# An antibody Fv against an EthD domain-containing protein

The surface covered by this Fv, on an EthD domain-containing protein from saccharomyceta, was a helical face and the loops beside it, mixing exposed hydrophobic side chains with charged ones. All structures and binding effects described here were inferred by computation, not observed.

Target: MSFNLLILYACHDDAKFDMQYYLHVHMPLVERYWRPAGLLGWKVIEFGAHHQSGDYAGCPPPRIANLMTWEDEESYCAASKGPGASEICADAMTFSNRKPIFITGTTVDMG

Starting Fv: VH: EVQLVQSGAEVKKPGESLKISCKGSGYTFTRTTIGWVRQMPGKGLEWMGIIKLHIDDIRYSPSFQGQVTISADKSISTAYLQWSSLKASDTAMYYCARLGIPALRESFWGQGTLVTVSS VL: DIQMTQSPSSLSASVGDRVTITCRASQSDLITLNWYQQKPGKAPKLLIYADSNLQSGVPSRFSGSGSGTDFTLTISSLQPEDFATYYCQQADFNLYTFGQGTKVEVK

Predicted structure:
Amino acid sequence: MSFNLLILYACHDDAKFDMQYYLHVHMPLVERYWRPAGLLGWKVIEFGAHHQSGDYAGCPPPRIANLMTWEDEESYCAASKGPGASEICADAMTFSNRKPIFITGTTVDMG
Amino acid sequence: EVQLVQSGAEVKKPGESLKISCKGSGYTFTRTTIGWVRQMPGKGLEWMGIIKLHIDDIRYSPSFQGQVTISADKSISTAYLQWSSLKASDTAMYYCARLGIPALRESFWGQGTLVTVSS
Amino acid sequence: DIQMTQSPSSLSASVGDRVTITCRASQSDLITLNWYQQKPGKAPKLLIYADSNLQSGVPSRFSGSGSGTDFTLTISSLQPEDFATYYCQQADFNLYTFGQGTKVEVK
């Protein structure tokens, strides 16, 4: 079963996020290091303002998500500690003014 | 090539205002972070604050909050550091820096602006 | 607020020596740790970015290591042009902070 990384951005009212940089600069950086390391694909989602509920235990809901699918958990864990990981992590300060939230999990079923 | 060129040295009196500039050239992506760094004579580097140009996010070090104003004019790739009322203790070298960005892998510093504040 | 403490504040060394400078962060949630070199009258120069990545044009005798709160800059064989002051610098989404510096002097 595939392993997933869900990254949530812009979780605060004052959050700022540069989608053009993310798609055209950051994601190529991610692919350069992580595609060979077992990244299978990714999906960037931008949520509409009036489709978000405002109560996540005192945290506003995210406006952007990226669902990254990996071959397996071992591949993800190795990549997250491997070549390019520190660069990828630090690059977030370029396109976002808020720290992202990382959530991981295994695919249980698909429709 | 990216270059940061700062405005020239200033000699001022206490109580006067001042605005110094840092002009970037060669690569004008609005995805950069520009920071201001103070170095008092014979002392280390002190981070004053940053501006993320593409999102207009300005953050100050606590020691400098309310003491200076950081701003930019993106149309001419220029960042500014401004005092409304200088003090003798503001005598220092001031650097602007384009901070290391992993995707760009570059960190560029201006040549510095010496500000002297004396009676 | 993250405080950065460098050790030592100064050291004396000879050409050829292995030099180690440490930097300790007060918290482990910093995003990146950089190392800079500054010579008198000059702007600082980036050596190491994002913990351990060597900046383009910087000699391979420089290396960065560490994680969490403890970071190290190593010069494997000191050269005459390496006598300078070295600074660590952390960044996160809110704040940038330099260490107080380490002066490397001729023995």

Numbering runs sequentially along each chain rather than by an antibody scheme. Binder residues are marked heavy or light, and unmarked residues are the target's. Initially, CDR-H2 lay across K16, D18 and M93 to N97, CDR-H3 met E87, A90 and T94, and the light chain ran from S86 to P100. Each mutant was built on the best design so far, called the working design.

## Mutant 1

Light Y49V/F93L was predicted to weaken affinity greatly. Light Y49, a framework residue, had rested against E87, while light F93 in CDR-L3 had spread across A92, M93 and the S96 to P100 loop. Replacing both rings with smaller aliphatic groups plausibly cost contact area, but no reliable complex emerged to show which mattered.

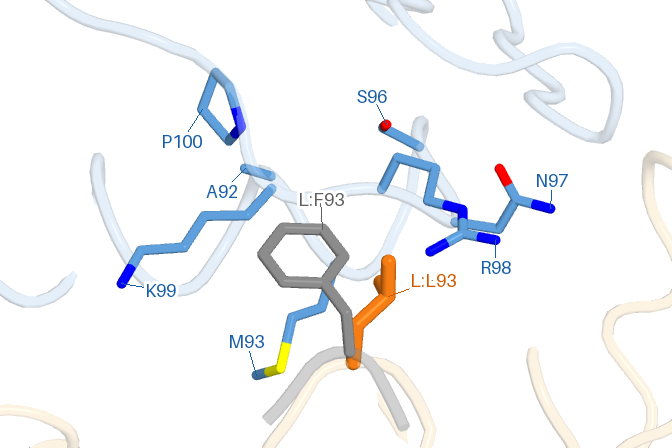
Light F93L laid onto the earlier design's pose, with the old side chain gray, the new one orange, and target A92, M93 and S96 to P100 blue. Each close-up shows one of several predicted models, with close polar atoms joined by dashes; some don't hold up in repeat predictions, and the text doesn't count them.

## Mutant 2

Heavy R105N with light N53L was expected to bind far more loosely than the working design. Heavy R105 in CDR-H3 had formed a salt bridge with E87 and a hydrogen bond to target Y33, and light N53 in CDR-L2 had hydrogen-bonded to S86. Asparagine lacks the charge and leucine the polar group, though the mutant could not be placed with confidence.

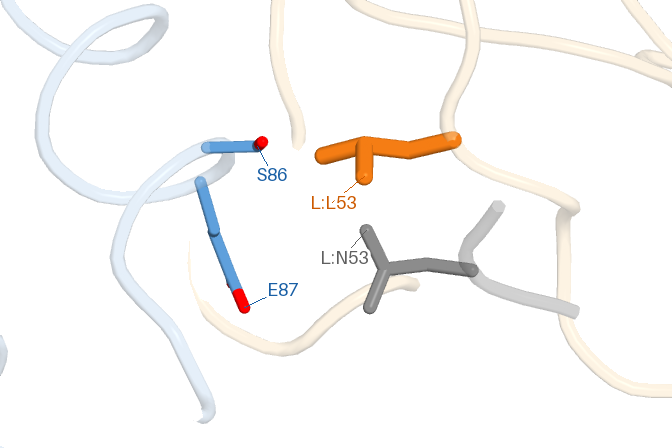
Light N53L near target S86 and E87.

## Mutant 3

Compared with the working design, heavy D57L/R105K with light I31T/Y49F showed little change in computed affinity. Heavy L57 still touched N97 but lost the hydrogen bond. Heavy K105 gave up the arginine's partners and sat near the like-charged R32. Light T31 kept M93 but not C89, and light F49 still met E87, so that contact needed no hydroxyl. A new backbone hydrogen bond from light D29 to K99 may have offset the losses.

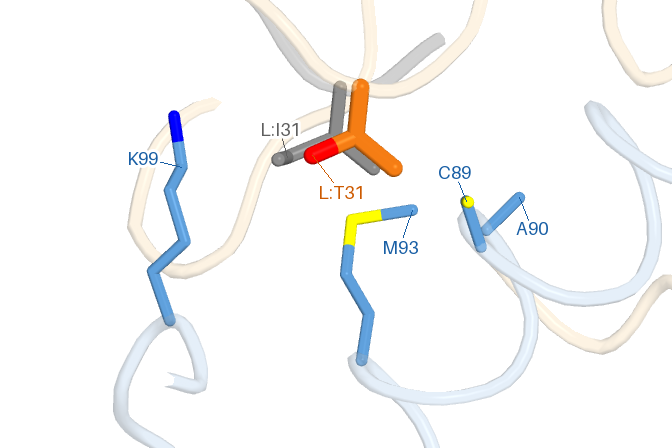
Light I31T with target C89, A90, M93 and K99.

## Mutant 4

Heavy I55L with light A91Y left predicted affinity about as it was. In CDR-H2, heavy L55 stayed against K16, D18 and S96, traded N97 for F17, and made a backbone hydrogen bond to K16. Light Y91 touched M93 as the alanine had, while light I31 lost that contact, so the extra bulk apparently only redistributed the packing. The starting Fv remained the working design.

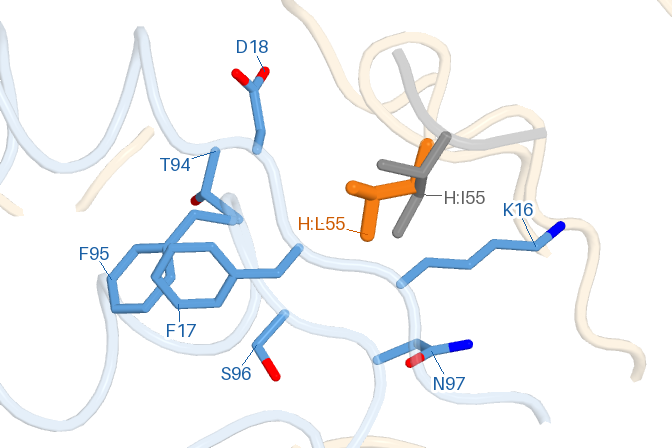
Heavy I55L among target K16 to D18 and T94 to N97.

## Mutant 5

Heavy T33I/H54N was modelled as tighter than the working design, and replaced it. Heavy H54 had leaned on D18 and T94. The asparagine kept its hydrogen bond to the T94 backbone and added one to D18, a natural partner for an amide donor. Heavy I33 in CDR-H1 just grazed M93 and T94, where the threonine had made no steady contact. The new hydrogen bond was an appealing explanation, but neither mutation was tested alone.

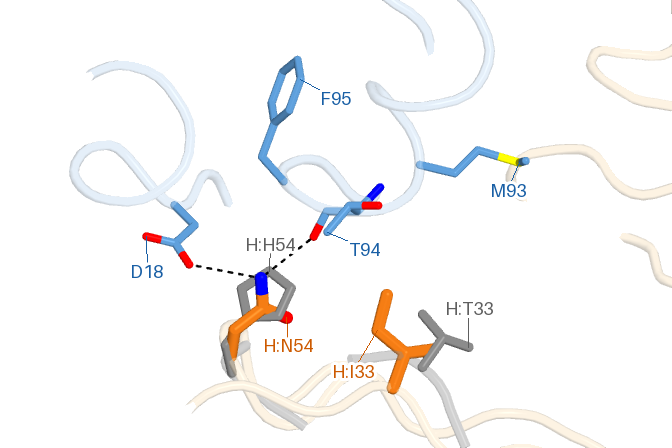
Heavy H54N and T33I beside target D18, M93, T94 and F95.

## Mutant 6

Against the new working design, light I31L/F93E gave no clear change in predicted affinity, and was not kept. Light E93 surrendered the ring's contacts with A92, M93, S96 and P100, but formed a salt bridge with K99, as did light D92. Light L31 added C89 to its contact with M93, which light Y96 now also reached. Charge pairing with this basic loop seemed able to substitute for aromatic packing.

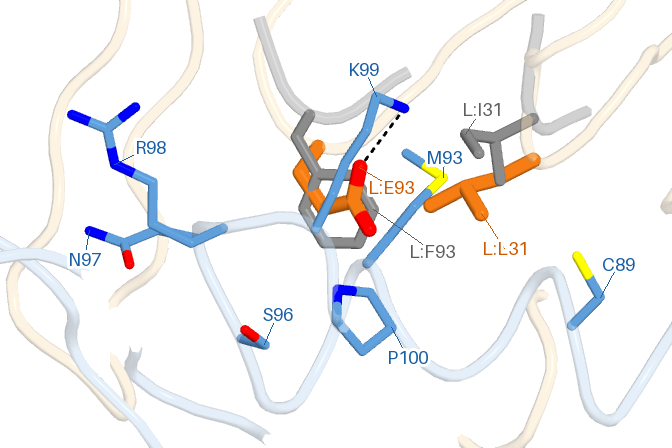
Light F93E and I31L with target C89, M93 and S96 to P100.

## Mutant 7

Heavy I33T/I55E/D56Q/R105I was expected to weaken binding severely. No dependable structure resulted. Heavy I55 had covered K16 to D18, S96 and N97, so a glutamate there might have been repelled by D18. However, the mutant also removed the heavy R105 salt bridge, reverted heavy I33, and altered heavy D56, whose backbone had bonded to K16.

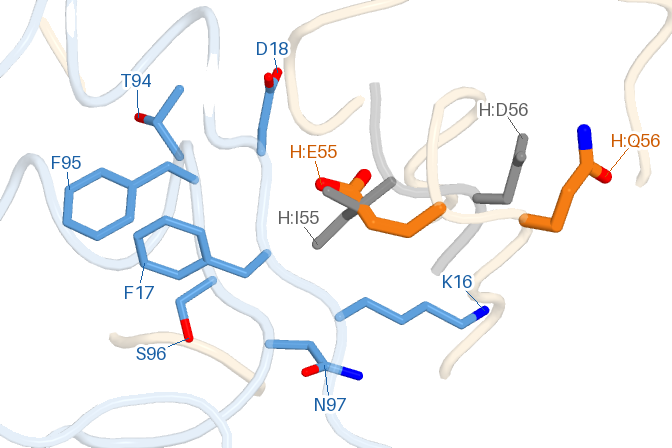
Heavy I55E and D56Q laid onto the earlier design's pose, near target K16 to D18 and T94 to N97.

## Mutant 8

Heavy K52R/I101V/L104N/E106P was predicted to bind more tightly, and became the working design. Heavy R52 kept the lysine's hydrogen bond to the M93 backbone but lost the one to S96. In CDR-H3, heavy V101 touched Y21 as the isoleucine had by then, and heavy N104 newly reached M93. Heavy P102 gained L29 in place of D91, while heavy A103 met E87 and made a backbone hydrogen bond to D91. Heavy P106, like the glutamate, had no steady contact. The loop seemed to have reseated, perhaps stiffened by the proline, though no single mutation could be credited.

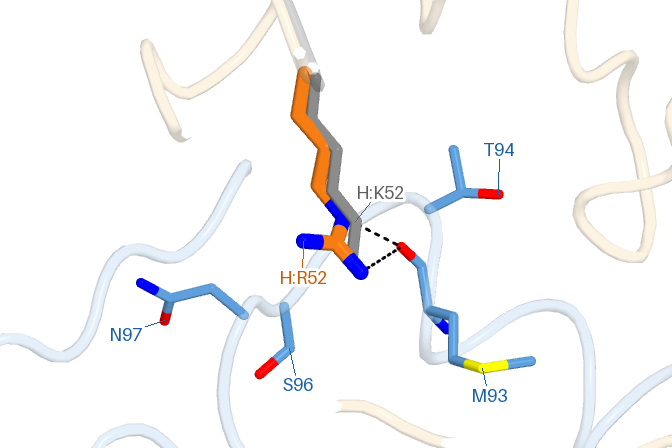
Heavy K52R with target M93, T94, S96 and N97.

## Mutant 9

Relative to that design, light A50S/A91I showed a loss of computed affinity. Light S50 only brushed S86, where the alanine had sat snugly. Light I91 still touched M93, but heavy N104 and light T32 lost it, and the heavy A103 bond to D91 disappeared despite gains elsewhere. Since tyrosine had been tolerated at light 91 earlier, bulk alone was a poor explanation. Branching or the serine may have mattered.

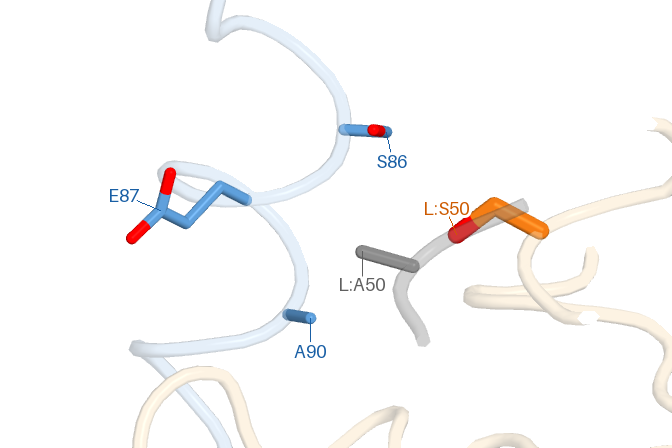
Light A50S beside target S86, E87 and A90.

## Mutant 10

Heavy D57V with light F93G was predicted to cut affinity sharply, and yielded no trustworthy complex. Valine could not keep the aspartate's hydrogen bond to N97, but that loss had been tolerated with leucine. Glycine was the more suspect change, offering the A92 to P100 stretch neither a ring nor a compensating charge.

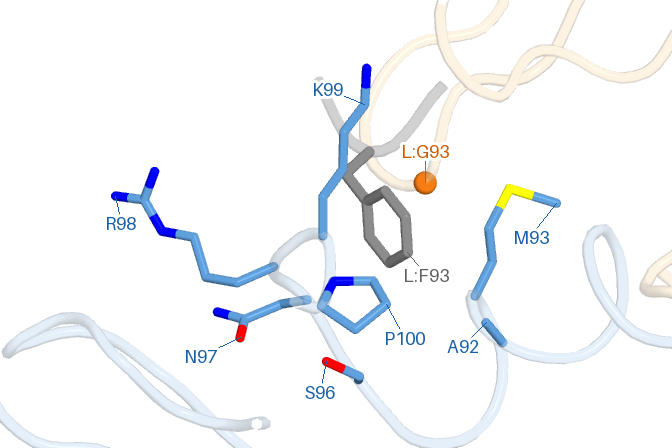
Light F93G with target A92, M93 and S96 to P100.

## Mutant 11

Light L33V/N94Q was modelled as the tighter binder and was carried forward. Neither original residue had held a steady target contact, nor did light V33. The longer light Q94, however, reached the N97 backbone with a hydrogen bond. Heavy R59 also gained a salt bridge with D14, heavy R52 touched N97, and light D29 bonded to K99 through its backbone, while some contacts with L29, E87 and M93 lapsed. The glutamine's reach probably helped, although an indirect effect of the valine remained possible.

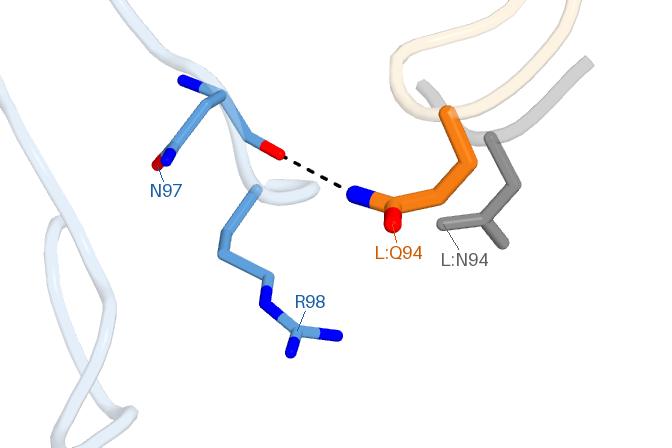
Light N94Q next to target N97 and R98.

## Mutant 12

Heavy R59D with light D92M/F93M/Q94Y showed a large loss of predicted affinity against the updated working design. Heavy D59 removed a like-charge approach to R98 but forfeited the D14 salt bridge and only skimmed N97 and R98. Light M93 kept the phenylalanine's partners. Light M92 and light Y94 lay against K99, and the hydrogen bonds from light Q94 and light D29 were gone. Added packing apparently could not replace the polar links.

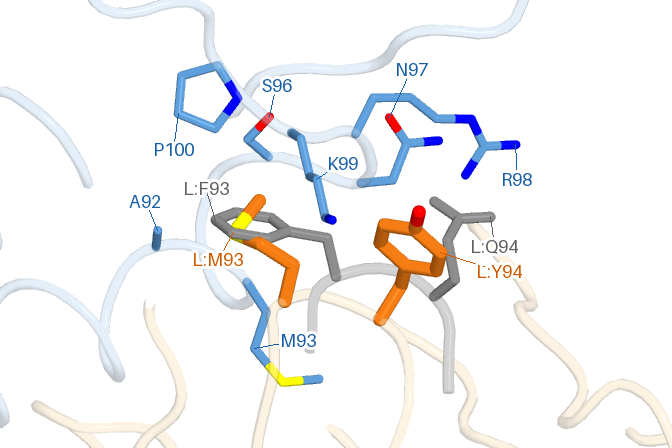
Light F93M and Q94Y along target A92, M93 and S96 to P100.

## Mutant 13

Heavy D57T/P102T with light Y49R/D92E was expected to bind much more weakly. Light R49 turned the tyrosine's contact with E87 into a salt bridge, heavy T102 pressed on E87 and D91 where the proline had been marginal, and light E92 stayed peripheral. In CDR-H2, though, heavy T57 touched K16 and N97 without a hydrogen bond, and the links from heavy D56 to K16 and heavy R59 to D14 vanished. Disturbing that loop may have outweighed the new charge pair.

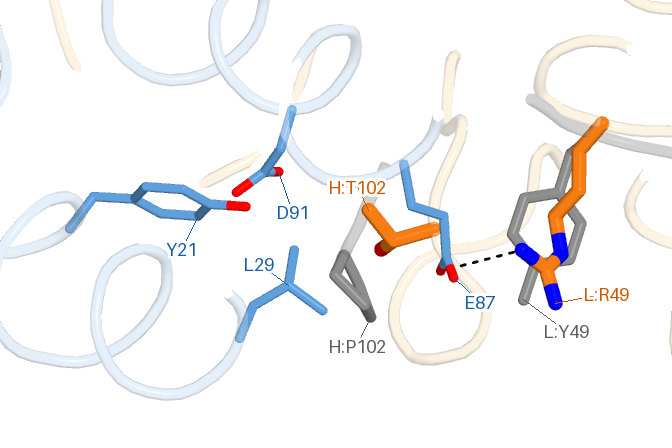
Heavy P102T and light Y49R with target Y21, L29, E87 and D91.

## Mutant 14

Heavy N54T with light T32H was computed to be far looser than the working design. Heavy T54 kept the bond to the T94 backbone but lost the one to D18. In CDR-L1, light T32 had nestled against S86, C89 and A90, whereas histidine retained only A90, and light L30 lost C89 and P100. New hydrogen bonds to S86 from light A50 and light N53 evidently did not compensate.

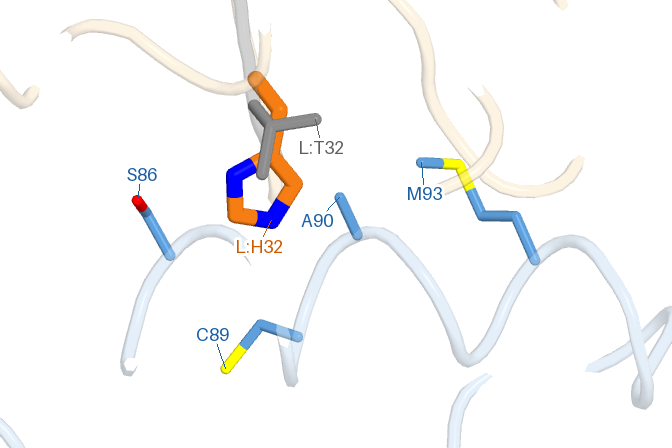
Light T32H facing target S86, C89, A90 and M93.

## Mutant 15

Heavy D57S with light T32W brought a steep fall in computed affinity. No convincing binding mode was found. Tryptophan may have been too large for the threonine's place against S86, C89 and A90, while serine shortened the side chain that had bonded to N97.

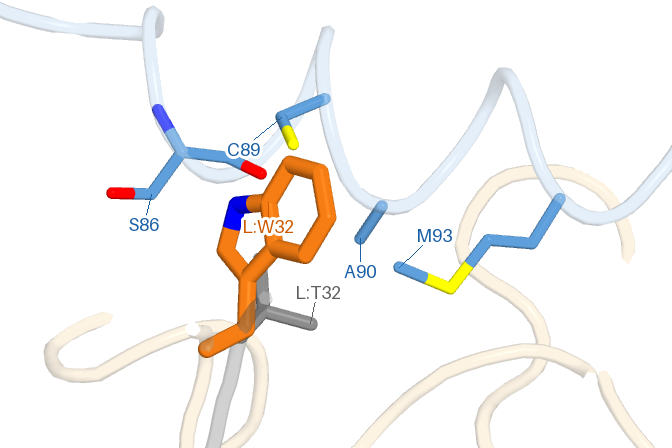
Light T32W laid onto the earlier design's pose, with target S86, C89, A90 and M93.

## Mutant 16

Light T32V/A50H/F93K/Y96N was predicted to weaken binding greatly, again without a reliable structure. Light K93 would have brought positive charge toward R98 and K99, where glutamate had been tolerated, and light H50 might have crowded S86 and E87. Light V32 kept the threonine's shape but not its hydroxyl, and light N96 replaced a ring that had only grazed M93. These effects could not be separated.

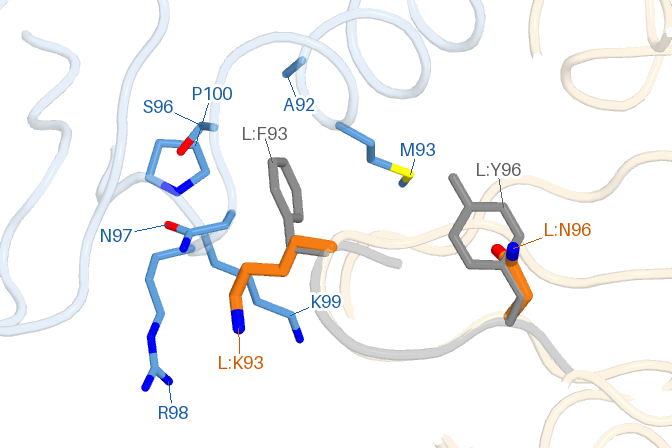
Light F93K and Y96N laid onto the earlier design's pose, with target A92, M93 and S96 to P100.

## Mutant 17

Heavy I55A/A103Y was modelled as far looser than the working design. Heavy I55 had spanned K16, F17, D18 and N97, but alanine reached only K16, and the neighboring hydrogen bonds from heavy N54 to T94 and heavy D56 to K16 were lost. Heavy Y103 scarcely met E87 and lacked the alanine's backbone bond to D91. Both heavy-chain loops seemed less well seated.

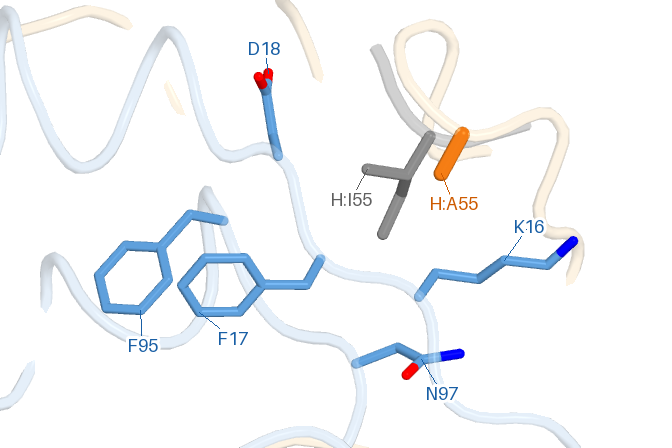
Heavy I55A with target K16, F17, D18, F95 and N97.

## What the predictions favor

The best design was mutant 11, carrying heavy T33I/K52R/H54N/I101V/L104N/E106P and light L33V/N94Q. It had a confidently modelled interface and was predicted to bind far better than the starting Fv.

Final Fv: VH: EVQLVQSGAEVKKPGESLKISCKGSGYTFTRTIIGWVRQMPGKGLEWMGIIRLNIDDIRYSPSFQGQVTISADKSISTAYLQWSSLKASDTAMYYCARLGVPANRPSFWGQGTLVTVSS VL: DIQMTQSPSSLSASVGDRVTITCRASQSDLITVNWYQQKPGKAPKLLIYADSNLQSGVPSRFSGSGSGTDFTLTISSLQPEDFATYYCQQADFQLYTFGQGTKVEVK

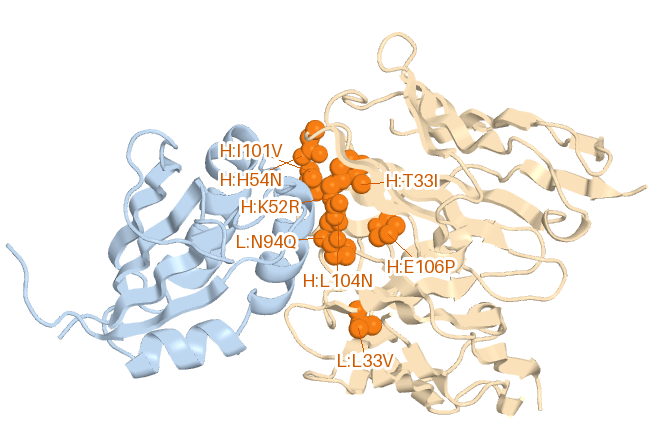
The whole final complex, with the target pale blue, the binder pale orange, and side chains that differ from the start as orange spheres.

On the heavy side, the predictions favored an amide at heavy 54 bridging D18 and the T94 backbone, isoleucine or leucine at heavy 55 over K16 to D18, and arginines at heavy 52 and 59 for the M93 backbone and D14. Aspartate at heavy 57 suited N97, although leucine was tolerated. CDR-H3 fared best with valine at heavy 101 against Y21, alanine at heavy 103 with its backbone bonded to D91, and asparagine at heavy 104 beside M93.

On the light side, they favored threonine at light 32 and alanine at light 50 against the helix around S86, and a ring at light 49 beside E87. The basic loop was best met by phenylalanine at light 93, or glutamate pairing with K99, and by glutamine at light 94 reaching the N97 backbone.

The changes to avoid, with the caveat that all came in combination, were replacing light T32, putting glycine or positive charge at light 93, shrinking or acidifying heavy 55, removing the charge at heavy 105, and giving up the polar links to D14, D18 and the N97 backbone.